# Side-chain edits at a nanobody–enzyme interface

The target is an AMP-binding enzyme from Gammaproteobacteria.

Target sequence: MTPSTTSQWFFTGDLAVVDNDGYIKITDRKKDIIISGGENISSLELENALSGYPGILAVAIVAKPDPYWGEVPHAFIELDQHTLVTEQELDDYICTLVARYKRPKGYTFSTLPRNVNGKIIKEQLRNIV

Starting nanobody, numbered sequentially rather than by an antibody scheme: QVQLQESGGGLVQAGGSLRLSCAASGTIISIFVMGWYRQAPGKQREWVAGINPSGITRYADFVKGRFTISRDNAKNTVFLQMNSLKPEDTAVYYCNREGGGYDGGGYPWGKGTQVTVSS

The two are predicted to dock like this:
Amino acid sequence: MTPSTTSQWFFTGDLAVVDNDGYIKITDRKKDIIISGGENISSLELENALSGYPGILAVAIVAKPDPYWGEVPHAFIELDQHTLVTEQELDDYICTLVARYKRPKGYTFSTLPRNVNGKIIKEQLRNIV
Amino acid sequence: QVQLQESGGGLVQAGGSLRLSCAASGTIISIFVMGWYRQAPGKQREWVAGINPSGITRYADFVKGRFTISRDNAKNTVFLQMNSLKPEDTAVYYCNREGGGYDGGGYPWGKGTQVTVSS
Repeated sequence: MTPSTTSQWFFTGDLAVVDNDGYIKITDRKKDIIISGGENISSLELENALSGYPGILAVAIVAKPDPYWGEVPHAFIELDQHTLVTEQELDDYICTLVARYKRPKGYTFSTLPRNVNGKIIKEQLRNIV
Repeated sequence: QVQLQESGGGLVQAGGSLRLSCAASGTIISIFVMGWYRQAPGKQREWVAGINPSGITRYADFVKGRFTISRDNAKNTVFLQMNSLKPEDTAVYYCNREGGGYDGGGYPWGKGTQVTVSS
């Protein structure tokens, strides 16, 4: 694909910046921000943090509706085939890495859906959370 | 809608055995880590055992060596074989997918099945 210097904002919630060479870079996605009790929580920050735990194959953090907070983080965890990690172990781990309000309120341990390129399809996870 | 139906509980003397079953409908459980939990009166629900999609199991320390979790994916069912039961094992037993903690990613809890172990 030839590089495109489009000036339009994408209505899918993507954000863009213009680099020093005039190219547009997609820097943030609206769907990667979870708004919990008025606070912004980066799903990417949580995904990076949890991915450091031994035995985790993949992590996807999505927003889950919550009657009190508006949204809360929910963690989908795919474990290595030879591993079983408990919610308590991950919750204890993440508590050492992020502020309390950022912690996932729930966990799902399952295989995760992937597209043909191997990328996790977070939209499918948002639909079942 | 997902429904989890626990069965197999009952009254048993200490040292006895029971086999619990958890039949799931409205979902296919083969892709999830599934677990058994228990709750005694006045206590928090606690994790007992888990089984991953590949059949790897883990157990809480208080039941290791006495309980065996297994699954039959064709029947969409999870089992808990409980041997050498103690009065301390008296509780309502529930199944769910792992991560059913606080307001977690688990399914709605079933009614559970009562296990009562007499001295």

All structures and all effects on binding reported here are computational predictions, not experimental measurements.

## CDR3 and CDR2 along the target's Gln81–Glu87 stretch

The first variant changes Asp103 to Ser in the nanobody's CDR3, and it ranks higher than the starting design. The aspartate only grazes target Lys64, whereas the serine rests against target Glu87 and hydrogen-bonds to it through both backbone and side chain. A neutral hydroxyl plausibly suits this acidic neighbour in this pose, although binder Tyr102 loses its contact with target Lys105. The variant becomes the template, the best design so far, on which further edits are made.

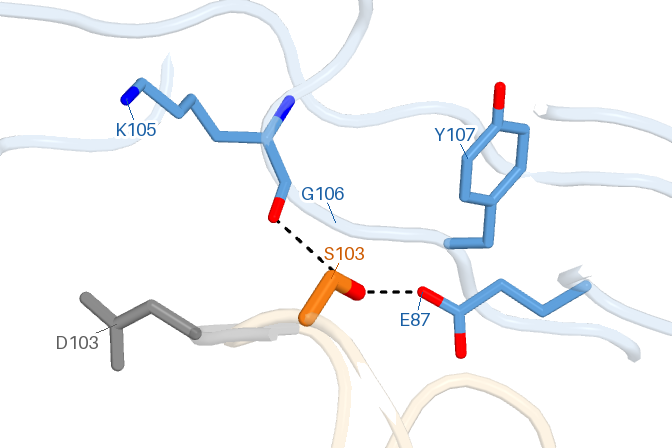
Asp103 to Ser, with the old binder laid onto the new pose, the old side chain gray, the new one orange, and target Glu87, Lys105, Gly106 and Tyr107 blue. The close-ups each come from a single predicted structure, whose polar contacts are dashed; some don't hold up in repeat predictions, and the text doesn't count them.

Combining Ser54 to Gln and Ile56 to Ser in CDR2 with Ser103 to Gln has a strongly negative predicted effect. In the template, these positions meet target Gln81, His82 and Glu87, respectively. The variant cannot be placed reliably on the target, so its contacts are unknown and no single edit can be blamed.

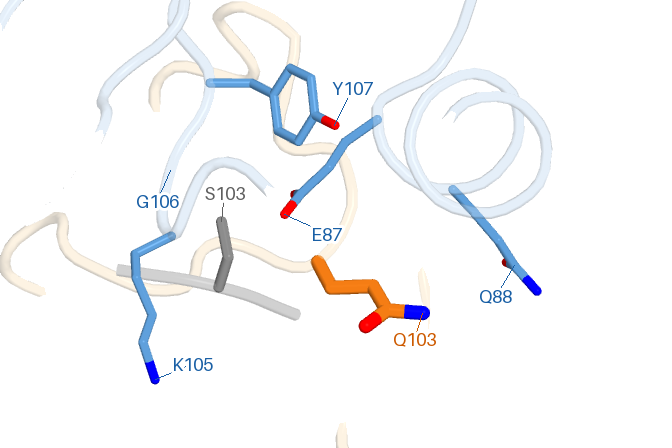
Ser103 to Gln, with the variant laid onto the template's pose, near target Glu87, Gln88 and Lys105.

With Gly50 to Tyr, Ile51 to Trp and Ile56 to Tyr, all in CDR2, predicted affinity decreases sharply. Binder Gly50 and Ile51 originally brush target Leu84, and Ile56 lies against target His82. No dependable binding geometry emerges, perhaps because so much aromatic bulk crowds the target loop or distorts the nanobody itself.

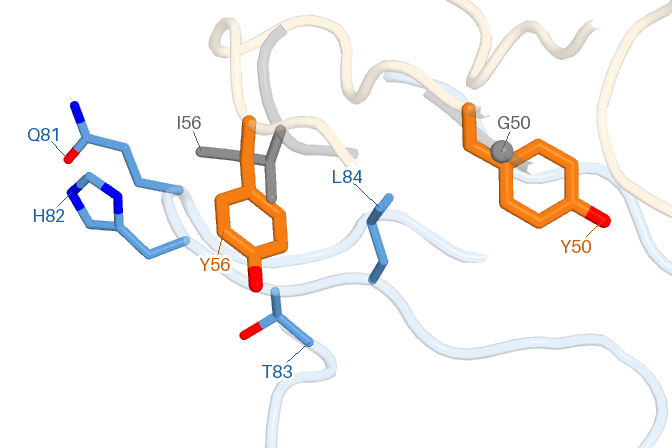
Ile56 to Tyr and Gly50 to Tyr beside target Gln81, His82, Thr83 and Leu84.

Changing Glu98 to Met in CDR3 is predicted to stabilize the complex. The glutamate contacts target Thr86 and Phe109 and hydrogen-bonds to the backbone of target Glu87, but it also holds a negative charge near that residue's carboxylate. Methionine gives up the bond and settles against target Leu84 and Thr86. Relief of repulsion and added nonpolar contact probably outweigh the loss, and Met98 enters the template.

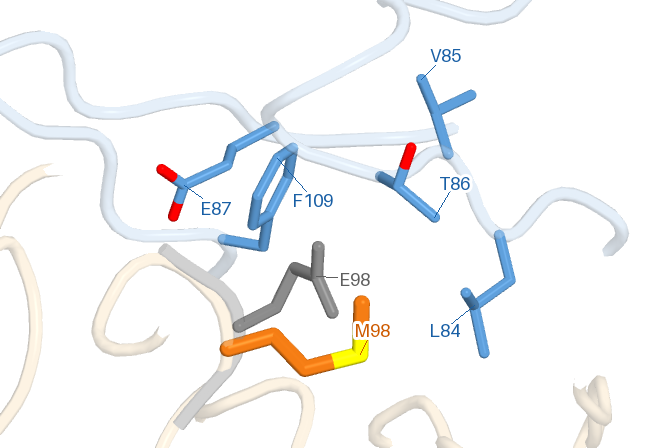
Glu98 to Met among target Leu84, Thr86, Glu87 and Phe109.

At the adjacent CDR3 position, Gly99 to Pro ranks far lower than the template. The glycine backbone hydrogen-bonds to target Glu87, while the proline variant yields no trustworthy complex. Proline lacks an amide hydrogen and restricts the backbone, and either property could disrupt this arrangement, as could the mere addition of a side chain.

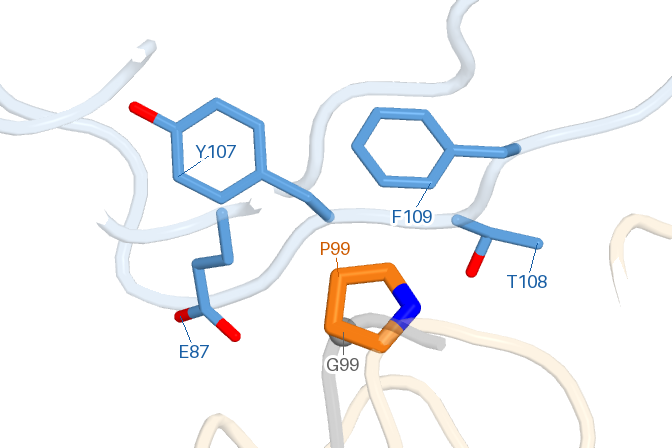
Gly99 to Pro with target Glu87, Tyr107, Thr108 and Phe109.

## The target strand around Thr108 and its surroundings

The next variant joins Gly50 to Trp and Thr57 to Ser in CDR2 with Gly105 to Leu in CDR3, a set expected to hurt binding severely. The original residues make only glancing contacts, the CDR2 pair with target Leu84 and Gly105 with target His74 and Gly106 through Thr108. The variant's position on the target is uncertain. The glycines may occupy places with little spare room, although the edits are not separated.

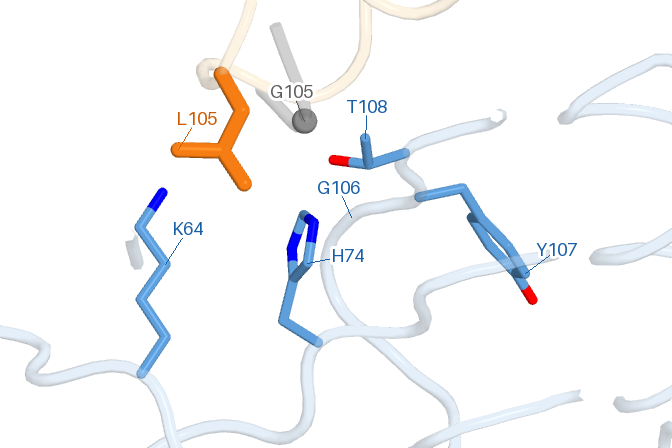
Gly105 to Leu facing target Lys64, His74 and Gly106 through Thr108.

In CDR1, Phe32 to Ile alone is predicted to destabilize the complex greatly. The phenyl ring lies over target Thr108 and Ser110, and with isoleucine no convincing pose remains. Both residues are hydrophobic, so the ring's reach and flat face probably supply something that a shorter, branched chain cannot.

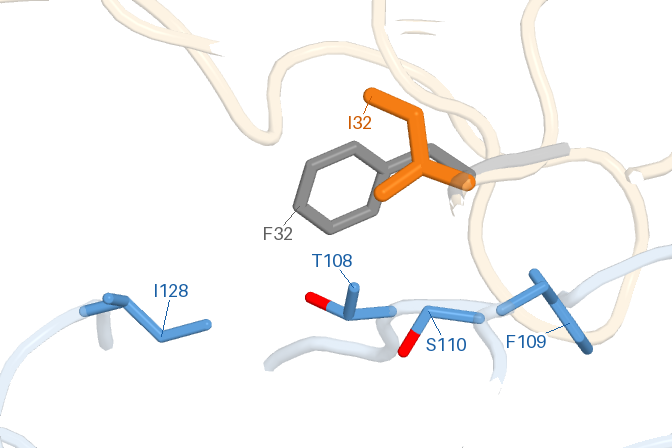
Phe32 to Ile, with the variant superimposed on the template's pose, beside target Thr108, Phe109, Ser110 and Ile128.

Pro53 to Leu in CDR2, together with Gly99 to Leu and Tyr102 to Glu in CDR3, ranks far lower. In the template, Pro53 skims target Thr111, Gly99 bonds to target Glu87, and Tyr102 hydrogen-bonds to target Asp91. Crowding at position 99 and a new acid near Asp91 are both possible causes, but there is no reliable model of the variant in which to examine them.

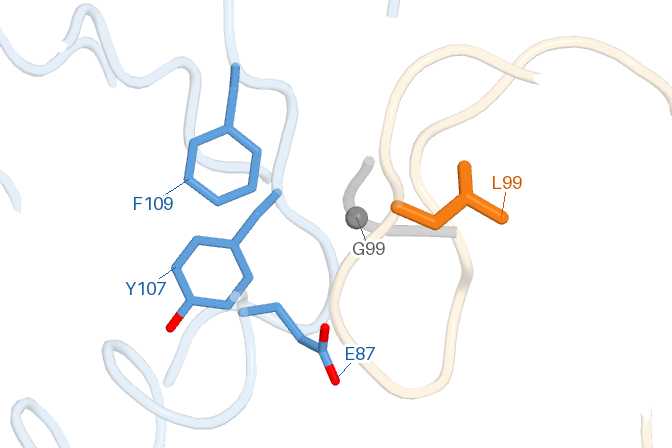
Gly99 to Leu near target Glu87, Tyr107 and Phe109.

## The target loop around Leu84 and the interface rim

With Asn52 to Leu in CDR2, predicted affinity increases. Asparagine hydrogen-bonds to the backbone of target Gln81 and Thr83, whereas leucine nestles against target Leu79, Gln81 and Leu84. Binder Ser54 also gains a bond to the Gln81 backbone. The site appears to reward nonpolar contact with the target leucines, while the serine may partly replace the lost polar interactions. Leu52 is carried forward.

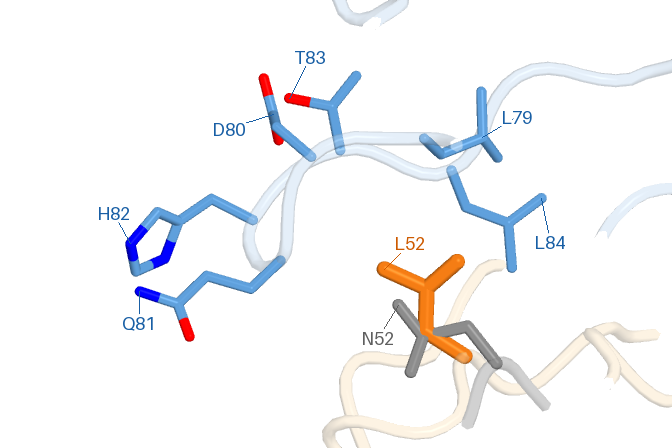
Asn52 to Leu against the target segment from Leu79 to Leu84.

Further along CDR2, Arg58 to Ser has a large negative predicted effect. Arginine forms a salt bridge with target Glu89, lies along target Leu84 and hydrogen-bonds to its backbone. Serine preserves only the packing. Binder Trp47 gains contact with Leu84 as binder Val33 loses it. The likeliest explanation is that serine has neither the length nor the charge to sustain arginine's polar contacts.

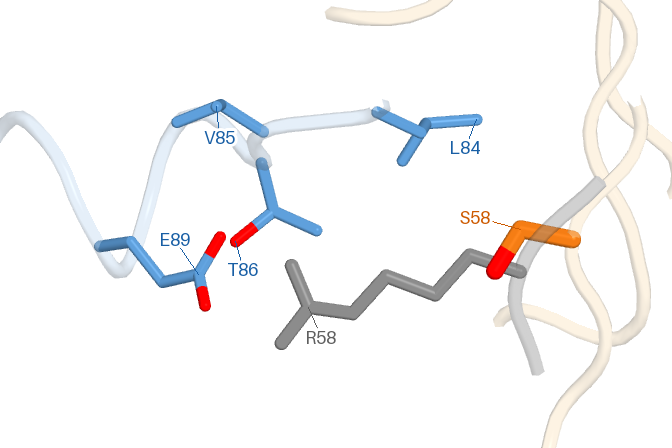
Arg58 to Ser with target Leu84, Val85, Thr86 and Glu89.

The CDR3 edit Ser103 to Thr leaves predicted affinity essentially unchanged, and the template keeps serine. In this template, Ser103 no longer bonds to target Glu87 and makes only marginal contact with target Lys105, Gly106 and Tyr107. Threonine merely brushes Lys105, and binder Tyr102 loses its packing against Glu87. Position 103 now seems peripheral, which would explain why an extra methyl group matters little.

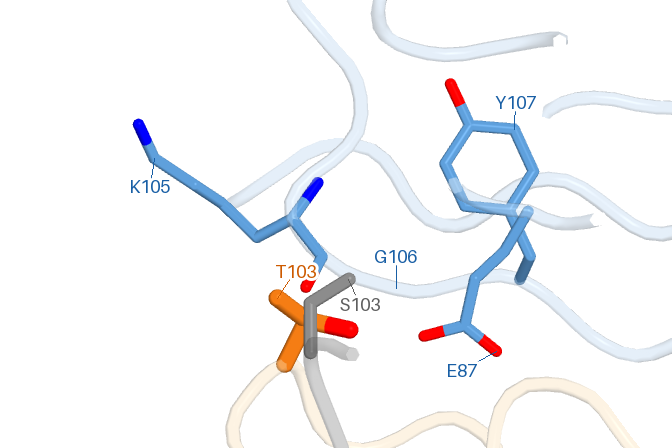
Ser103 to Thr near target Glu87, Lys105, Gly106 and Tyr107.

A variant carrying Leu52 to Tyr and Arg58 to Leu in CDR2, plus Gly105 to Ala in CDR3, is predicted to destabilize the complex markedly. The edits replace the leucine fitted against target Leu79, Gln81 and Leu84, remove the charge paired with target Glu89, and alter a glycine whose backbone now bonds to target Thr108. No credible pose results. Given the serine variant at position 58, losing arginine probably contributes.

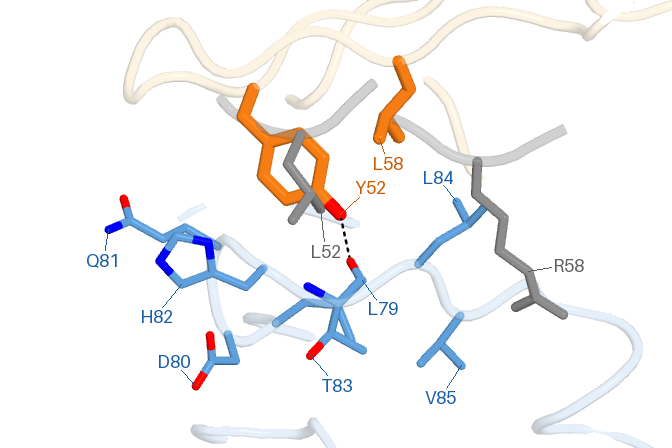
Leu52 to Tyr and Arg58 to Leu along target Leu79 through Val85.

Together, Ile28 to Asp in CDR1, Ile56 to Lys in CDR2 and Ser103 to Asp in CDR3 are expected to help binding, and all three join the template. Position 28 has no persistent target contact in either form, Lys56 leans on target His82 as isoleucine does, and Asp103 lightly meets target Lys105 and Gly106. These contacts do not explain the gain. The return of aspartate does suggest that serine's earlier advantage depends on the surrounding loop.

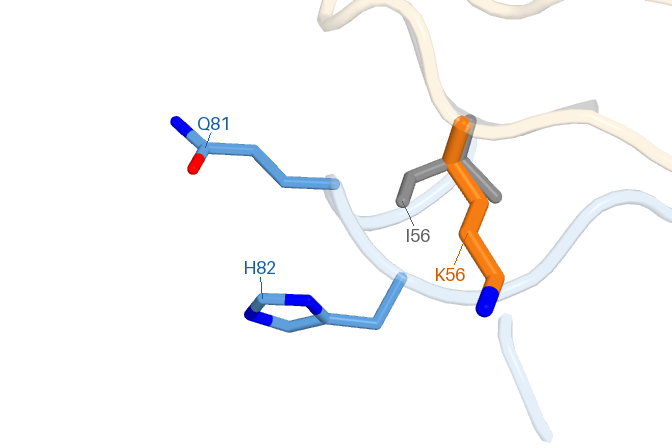
Ile56 to Lys beside target Gln81 and His82.

With Ser54 to Arg in CDR2, the variant ranks about level with the template and is not adopted. Both residues sit against target Gln81, but serine bonds to its backbone and arginine to its side chain. One hydrogen bond apparently substitutes for another of similar value.

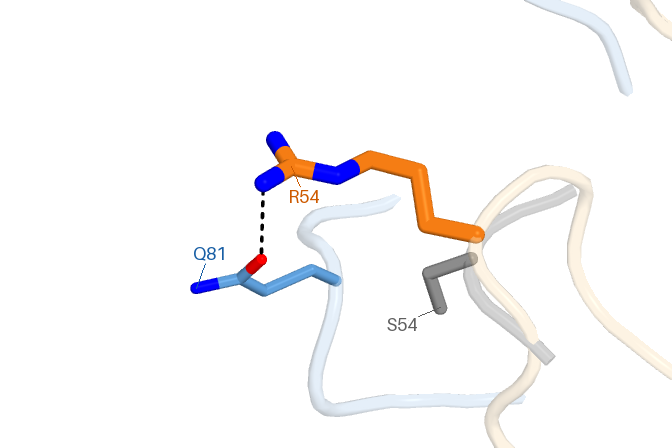
Ser54 to Arg next to target Gln81.

## The surface around target Glu87

When Ile51 to Leu and Arg58 to His in CDR2 accompany Gly99 to Arg in CDR3, predicted affinity decreases steeply. Binder Ile51 has only slight contact with target Leu84, but Arg58 and Gly99 engage target Glu89 and Glu87, respectively. The new complex cannot be modelled with confidence. Histidine is shorter than arginine and mostly neutral, and an arginine at position 99 may not fit despite its complementary charge, though neither effect is isolated.

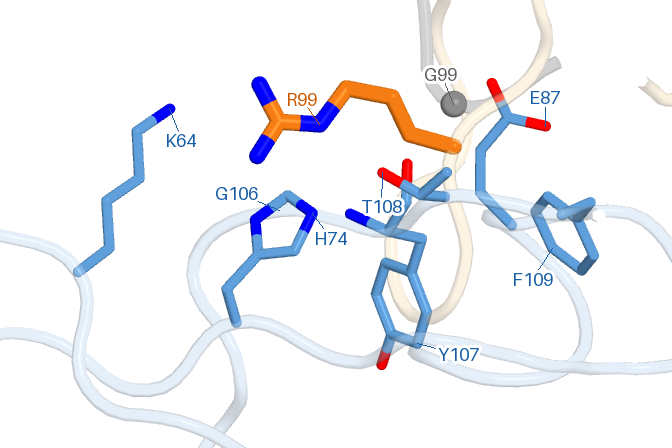
Gly99 to Arg, with the variant overlaid on the template's pose, among target Lys64, His74, Glu87 and Gly106 through Phe109.

The single CDR3 edit Met98 to Arg is expected to hurt binding badly. Methionine here touches target Leu84, Thr86 and Phe109, while the arginine variant finds no well-defined placement. Although target Glu87 is close, the immediate surroundings are largely nonpolar. Methionine outranks both glutamate and arginine, suggesting that burying either charge is costly.

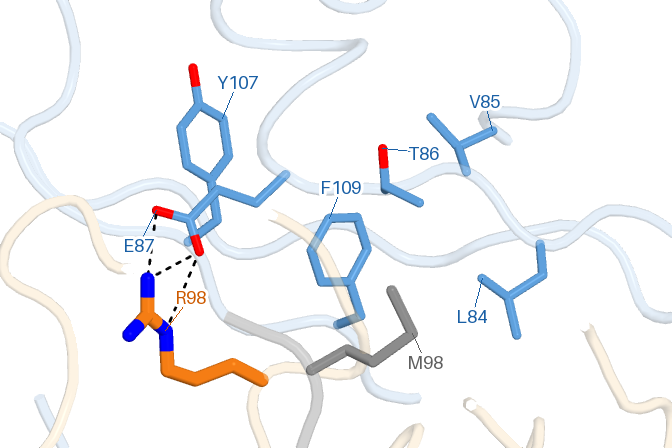
Met98 to Arg with target Leu84, Thr86, Glu87 and Phe109.

For Tyr102 to Met, also in CDR3, the predicted effect is positive, and the edit is kept. Both side chains lie against target Glu87, Asp91 and Tyr107. Methionine forfeits tyrosine's hydrogen bond to Asp91, and binder Met98 loses contact with target Leu84. A flexible chain may fit this surface more comfortably, but the contacts alone do not account for the improvement.

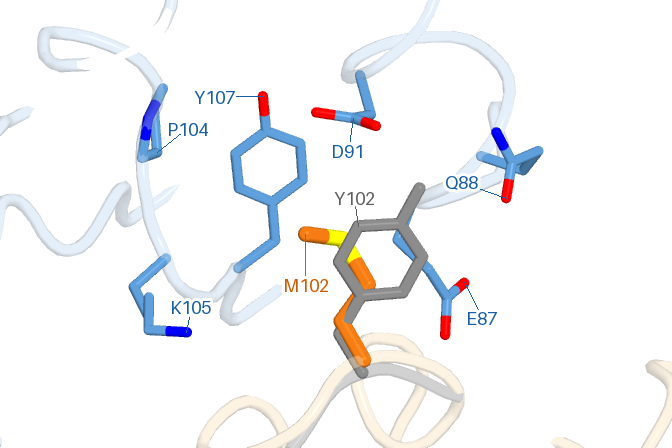
Tyr102 to Met near target Glu87, Asp91, Lys105 and Tyr107.

## The interface as a whole

The Met102 variant is the best design overall, ranking far higher than the start, with a confidently predicted interface. It carries Ile28 to Asp, Asn52 to Leu, Ile56 to Lys, Glu98 to Met and Tyr102 to Met, with position 103 back at its original aspartate.

Final sequence: QVQLQESGGGLVQAGGSLRLSCAASGTDISIFVMGWYRQAPGKQREWVAGILPSGKTRYADFVKGRFTISRDNAKNTVFLQMNSLKPEDTAVYYCNRMGGGMDGGGYPWGKGTQVTVSS

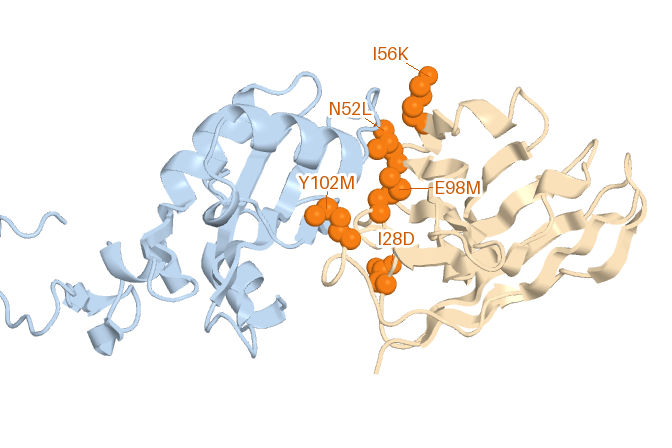
The whole final complex, with the target pale blue, the binder pale orange and the side chains that differ from the start as orange spheres.

In the modelled complex, binder Ile31 and Val33 pair backbone to backbone with target Thr111 and Phe109. Target Glu87 accepts hydrogen bonds from the nanobody's framework Tyr37 and from the backbone of its Gly99, Gly100 and Gly101. Binder Trp47 rests on target Thr86, and the backbone of binder Gly104 bonds to target Lys64.

Around these contacts, the predictions favor a binder with an aromatic ring at position 32 over target Thr108 and Ser110, leucine at 52 against target Leu79 and Leu84, and arginine at 58 reaching target Glu89. They also favor flexible, nonpolar methionines at 98 and 102, and glycine at 99. Binder positions 54, 56 and 103 tolerate some variation.

The predictions disfavor a charge at binder position 98, isoleucine at 32, and every variant that replaces Arg58 or Gly99. Enlarging binder Gly50 or Gly105 also looks risky, although that evidence comes only from combined edits.